# Nanobody edits against the helical face of a clostridial L7ae-like protein

The target was a 50S ribosomal protein L7ae-like protein from Clostridia, or possibly one domain of it. The site lay on helices carrying target residues L14 to K22 and D37 to K50, where hydrophobic side chains such as L14, L41, P42 and L46 mixed with charged ones such as K15, K22 and E49. Every structure and binding outcome here came from prediction, with nothing measured.

Target sequence: MQPDLQDVQFFVGLKQSTEAIKNGTAKKAYIANDADDHIRLPFVALCNEKGVPLEFCETKEKLGKDFGISVCAACAVILK

Starting nanobody: EVQLVESGGGLVQAGGSLRLSCVASGITDSFDFMAWYRQPPGNERDWVATIVDTVTVYADSVKGRFTVSRDNAKNTLYLQMNSLEPEDTATYYCWDDFEEIWGQGTLVTVSS

Predicted structure:
Amino acid sequence: MQPDLQDVQFFVGLKQSTEAIKNGTAKKAYIANDADDHIRLPFVALCNEKGVPLEFCETKEKLGKDFGISVCAACAVILK
Amino acid sequence: EVQLVESGGGLVQAGGSLRLSCVASGITDSFDFMAWYRQPPGNERDWVATIVDTVTVYADSVKGRFTVSRDNAKNTLYLQMNSLEPEDTATYYCWDDFEEIWGQGTLVTVSS
């Protein structure tokens, strides 16, 4: 997964990502393959229900690094 | 701050039904991503079901028998358990994925 973040607003983390998907402000979502089932499965289901494109990242570590944070992240979104 | 209190557990015969409640206090707008877990005696805590917004997801072991629902006006999460089996015996916990907090648990015992 290699998101292009130039000139793009984004959120990292479950709460803000979930809110953006619900509100229709998420352009694309990202979820780590090694995120726990209790996060990953509902997050995938929510993206499908709301029609938000979803990309799977290999790990939480890589997803966090790709979005420029110093910790692992289970999910993220880029905004419209 | 945010507190979760489960209730509705008890003793029920196999094939029976129970409805669990989890009441949340101190929540502002974080009650959107909620889950039920269970811990059988002597075992690890297992995920049971999650509700986010209007979407519900279930572990395979309970699919078709358990239904999670939410009443946002009452800040209450429900777990309707039908066709209970002795293997469903556990302490049931609600979990808030946004706040990362557990309730105290409510014991469900299913007798054969």

Numbering runs sequentially along each chain, without an antibody scheme. Each round edited the working design, meaning the best binder so far, and was compared with it.

## The aromatic side chains of CDR3 and CDR1

Round 1 made the edit F98S, which was predicted to be deleterious. In CDR3, F98 had packed against target L14, K15 and T18, whereas serine offered only a backbone hydrogen bond to K15. Binder W47 gained contacts, but F33, Y37 and V52 lost some. The hydrogen bond probably could not replace the surface covered by the ring.

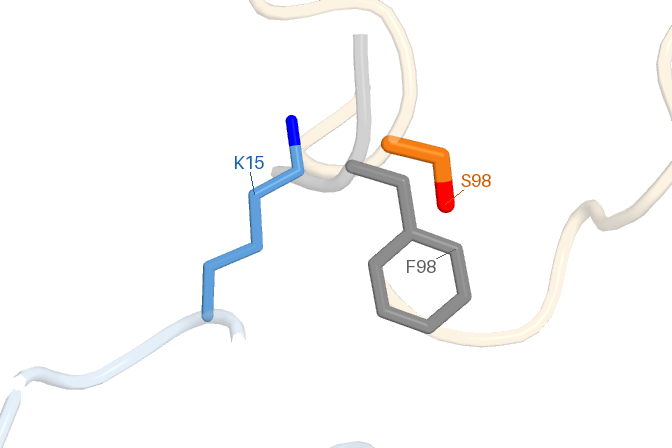
F98S near target K15, with the old binder laid onto the new pose; close-ups show old side chains in gray, new ones in orange and target residues in blue. Dashes in these pictures mark polar contacts in a single prediction; some don't hold up in repeat predictions, and the text doesn't count them.

In round 2, F33V underperformed badly in silico. The CDR1 phenylalanine had reached target L14, T18 and P42, and with valine no reliable complex emerged. Valine is also hydrophobic, but was likely too short to span the two helices.

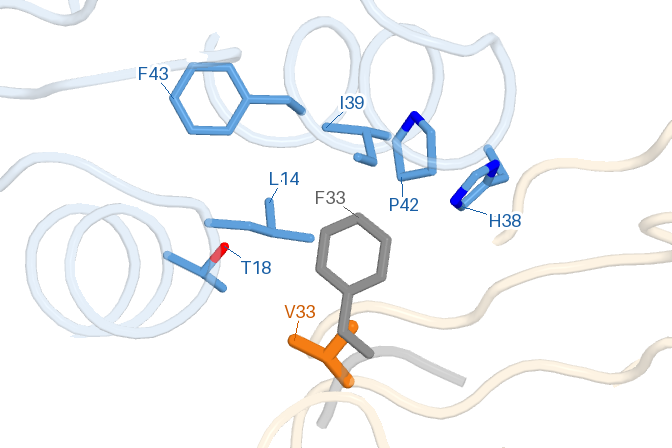
F33V with target L14, T18, H38, I39, P42 and F43.

## Around target K22

S30A, in round 3, was predicted to be neutral. This CDR1 serine had no consistent partner and alanine only grazed target K22, so little was at stake. The starting sequence remained the working design.

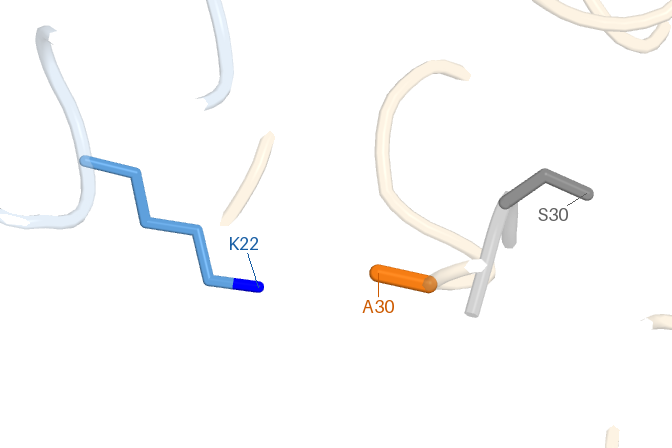
S30A beside target K22, with the old binder laid onto the new pose.

Round 4 tried D53V, which outperformed the start in silico. The CDR2 aspartate had rested against target K22 and formed a salt bridge with K50. Valine gave up that bridge, kept K22 and added L46, while binder W47 lost target L41. Exposed salt bridges often contribute little, so nonpolar contact with leucine and the lysine's carbon chain may have been worth more. D53V entered the working design.

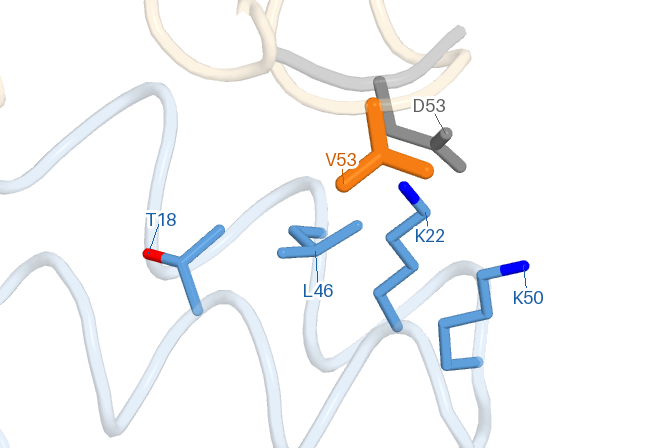
D53V among target T18, K22, L46 and K50.

## CDR1 and the residues facing target H38

The round 5 pair, S30K/D97E, was predicted to be neutral and was not kept. In CDR1, K30 brushed target K15 and E19, where serine had brushed E19. In CDR3, D97 had by now only skimmed target L14 and I39, while the longer glutamate packed on both and hydrogen-bonded to H38. The contacts did not explain why this brought no gain.

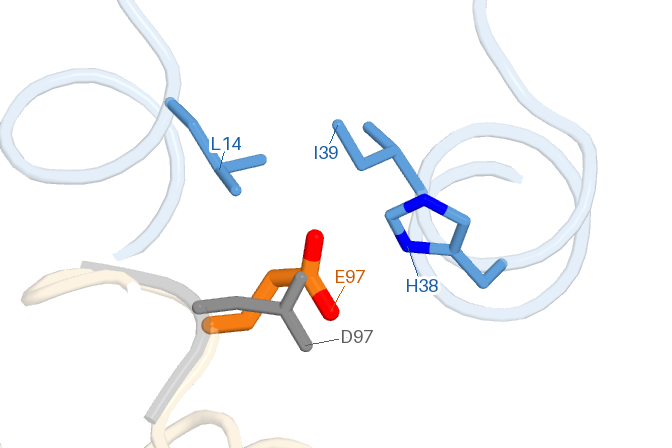
D97E with target L14, H38 and I39.

Round 6 combined D32N/T50F and was predicted to be strongly deleterious. In CDR1, N32 replaced packing and a salt bridge at target K22 with a hydrogen bond. In CDR2, T50 had contacted just P42, while phenylalanine also met D37, H38 and L41. Binder W47 and V57 lost H38 and P42, respectively. The lost charge or crowding by the ring could have been responsible, but neither edit was tested alone.

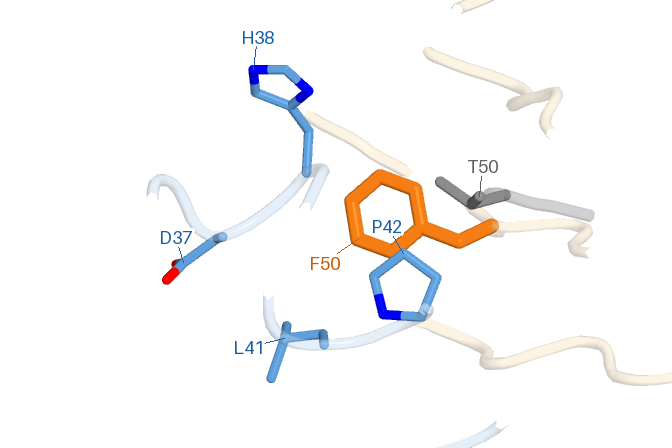
T50F against target D37, H38, L41 and P42.

With D97V in round 7, the prediction was again neutral. Valine grazed target L14 and no longer reached I39, while binder E99 gained a salt bridge with K15. The acid at 97 appeared dispensable in this background, but the working design stayed as it was.

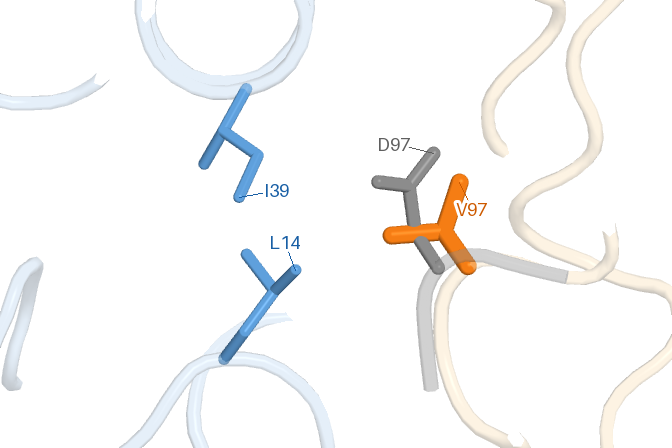
D97V near target L14 and I39.

## The surface around target P42 and L46

Round 8 introduced F33W, which performed about level with the working design in silico. Phenylalanine had been packing on target L14 and P42; tryptophan added T18, I39 and F43, and binder W47 regained L41. The site seemed to accept a larger aromatic without rewarding it, so F33 stayed.

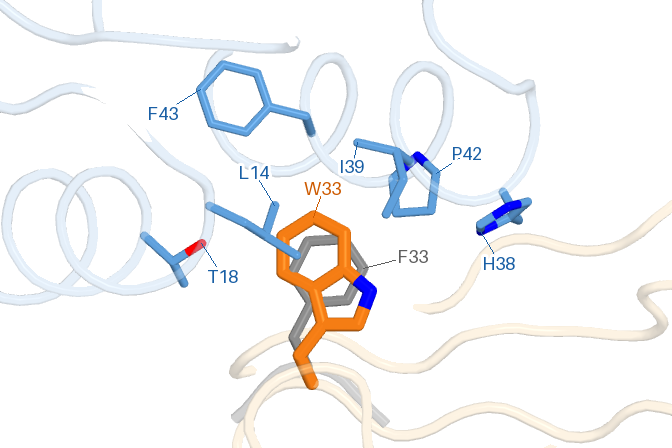
F33W with target L14, T18, H38, I39, P42 and F43.

V55N, the round 9 edit, underperformed by a wide margin in silico. The CDR2 valine had lain against target A45, L46 and E49. Asparagine kept A45 and hydrogen-bonded to E49 but lost L46. A polar amide was probably a poor cover for this largely nonpolar stretch of helix.

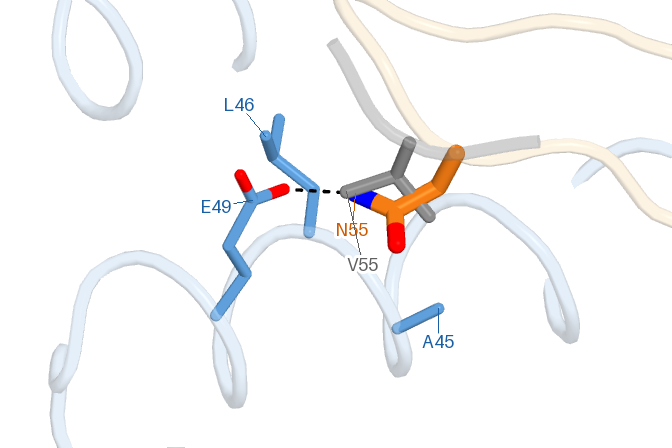
V55N alongside target A45, L46 and E49.

Round 10 tested T50L, and it was predicted to be beneficial. Leucine extended threonine's contact with target P42 to H38 and L41. Elsewhere, binder F33 gained I39, W47 traded H38 for L41 and D97 hydrogen-bonded to H38, while V55 lost L46 and V57 lost P42. Leucine plausibly filled space that threonine left open. Phenylalanine had reached these residues too, but its pairing with D32N prevented a clean comparison. The working design now carried T50L/D53V.

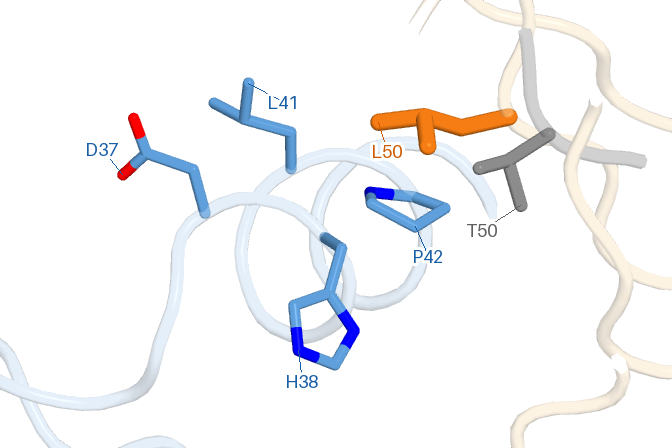
T50L against target D37, H38, L41 and P42.

In round 11, F31M/V52A was predicted to be severely deleterious. F31 in CDR1 had no stable target contact, whereas V52 in CDR2 had packed on target P42 and L46. The variant had no dependable binding mode, and this round alone could not separate the edits.

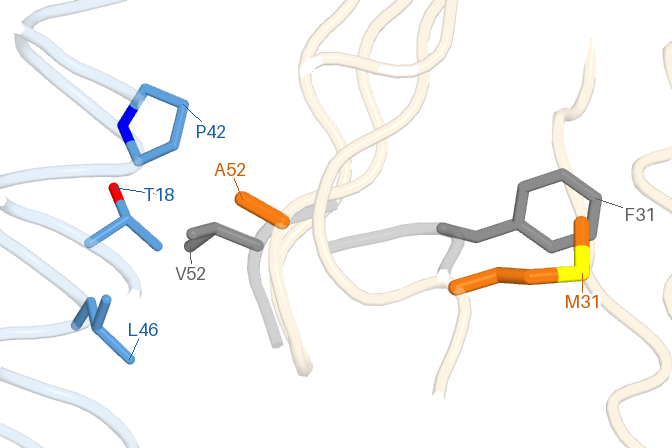
V52A and F31M, shown with target T18, P42 and L46.

Round 12 took V52A alone, which also underperformed heavily in silico and left the binder's placement uncertain. Trimming the side chain that met target P42 and L46 was therefore enough to upset the prediction in this background, without F31M.

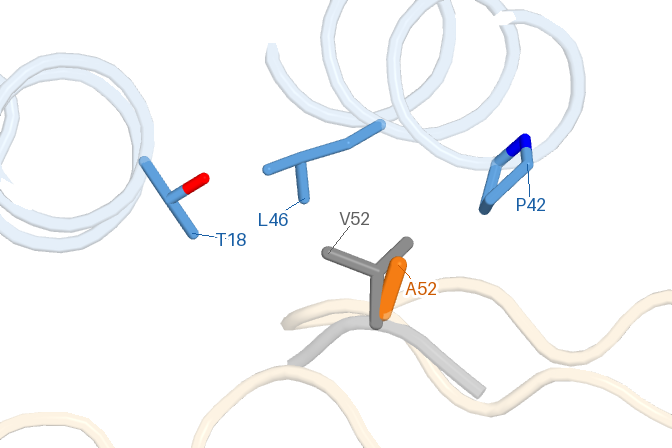
V52A near target T18, P42 and L46, with the variant laid onto the earlier design's pose.

Round 13 paired V52A/D97T and outperformed the working design in silico. Here alanine retained valine's contacts with target P42 and L46. T97 exchanged aspartate's hydrogen bond to H38 for packing on L14, binder F33 gained F43, and V55 recovered L46. D97T thus changed how V52A fared, perhaps by letting the binder settle so that a shorter side chain could reach. Since D97T was never tested alone, whether alanine itself helped remained unknown. Both edits joined the working design.

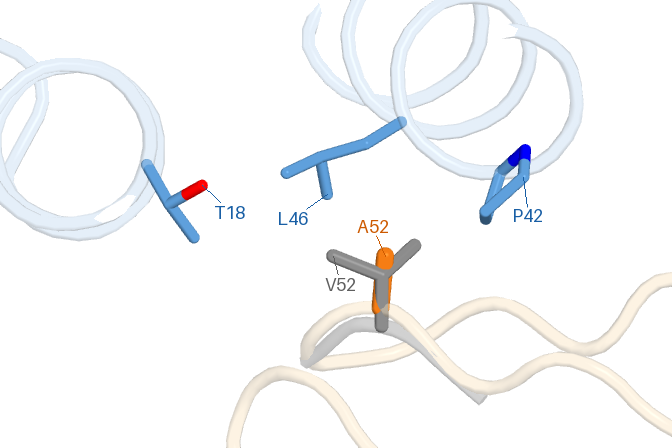
V52A with target T18, P42 and L46.

## The three loops across both helices

For F33Q in round 14, the prediction was strongly deleterious. Phenylalanine had by then been contacting target L14, T18, I39, P42 and F43, and glutamine yielded no convincing complex. Together with the valine and tryptophan results, this suggested a need for a broad aromatic surface.

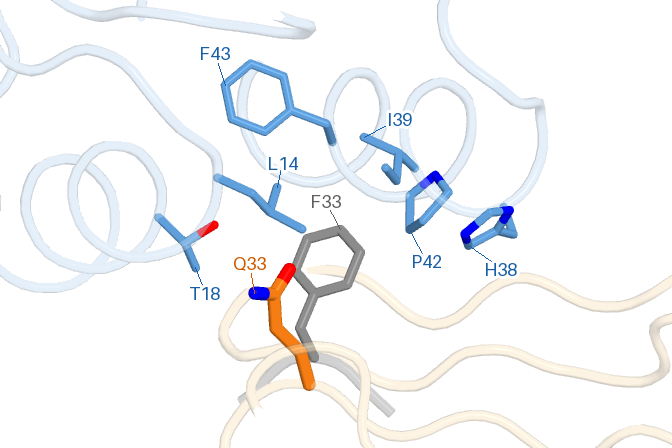
F33Q with target L14, T18, H38, I39, P42 and F43, the variant laid onto the earlier design's pose.

Round 15 brought two CDR2 edits, A52M/T54A, and underperformed sharply in silico. Methionine added target T18 and F43 to alanine's P42 and L46. A54 lost threonine's hydrogen bond to E49 and only brushed L46. Binder V57 regained P42, but F33 lost F43, L50 lost L41 and T97 lost L14. Methionine may have crowded its neighbors, or the hydrogen bond may have mattered; the pair could not distinguish these.

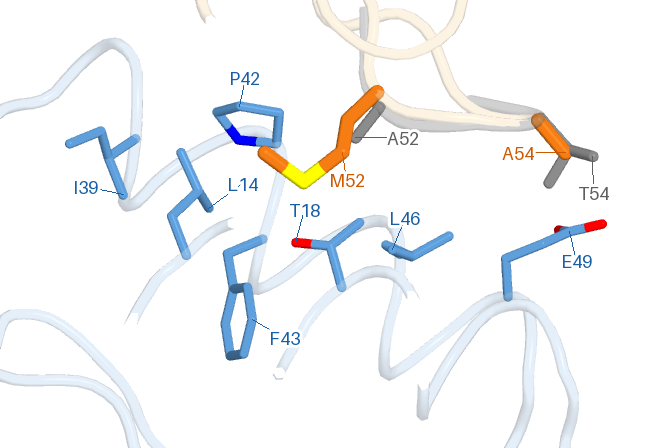
A52M and T54A among target L14, T18, I39, P42, F43, L46 and E49.

In round 16, D32T/F98R was predicted to be highly deleterious. D32 had packed and formed a salt bridge with target K22, F98 had covered L14, K15 and T18, and the variant could not be placed with confidence. Threonine removed a complementary charge, and arginine could have put a positive one beside K15. Either might have done the damage.

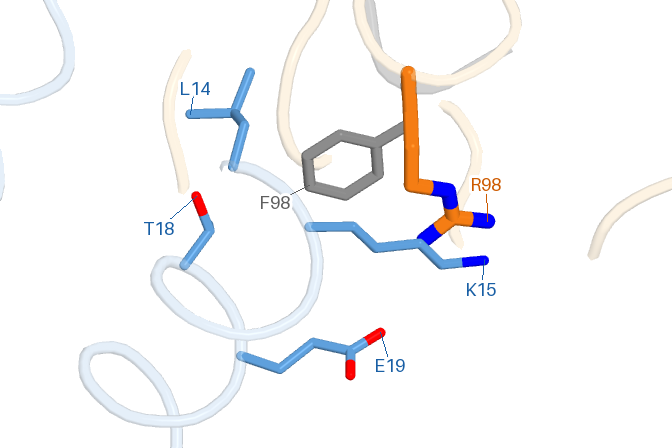
F98R near target L14, K15, T18 and E19, with the variant laid onto the earlier design's pose.

## The interface as a whole

The best design overall came from round 13 and carried T50L/V52A/D53V/D97T. It far outperformed the start in silico, with a confidently predicted interface.

Final nanobody: EVQLVESGGGLVQAGGSLRLSCVASGITDSFDFMAWYRQPPGNERDWVALIAVTVTVYADSVKGRFTVSRDNAKNTLYLQMNSLEPEDTATYYCWDTFEEIWGQGTLVTVSS

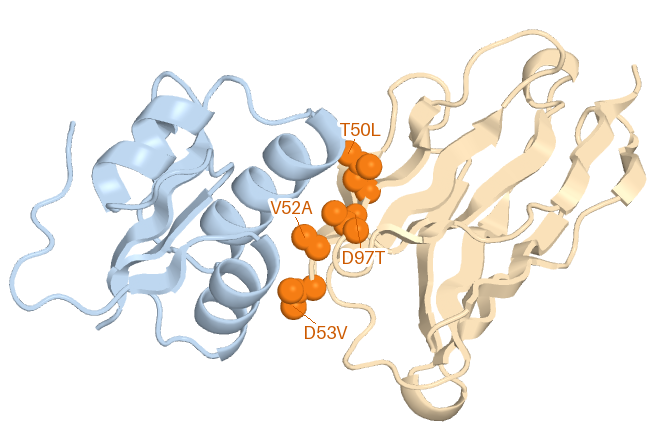
The whole final complex, with the target pale blue, the binder pale orange and side chains that differ from the start as orange spheres.

The predictions favored a hydrophobic center with polar contacts at its rim. Binder position 33 needed a large aromatic, phenylalanine or tryptophan, between target L14 and P42, and F98 was preferred over L14, K15 and T18. In CDR2, they favored leucine at 50 against target H38, L41 and P42, and valines at 53 and 55 around L46. Position 52 worked with a small nonpolar side chain, though alanine succeeded only alongside T97.

At the rim, the best design kept binder D29 paired with target K15, D32 with K22 and T54 with E49, although no edit isolated their value. Position 30 appeared tolerant, as did 97 before V52A.

The predictions argued against small or polar replacements at 33, serine at 98 and asparagine at 55. Bulky residues at 50 or 52 and loss of the acid at 32 were suspect, but were tested only in pairs. Extra contacts alone did not ensure a better predicted binder, and an edit's value could depend on the rest of the interface.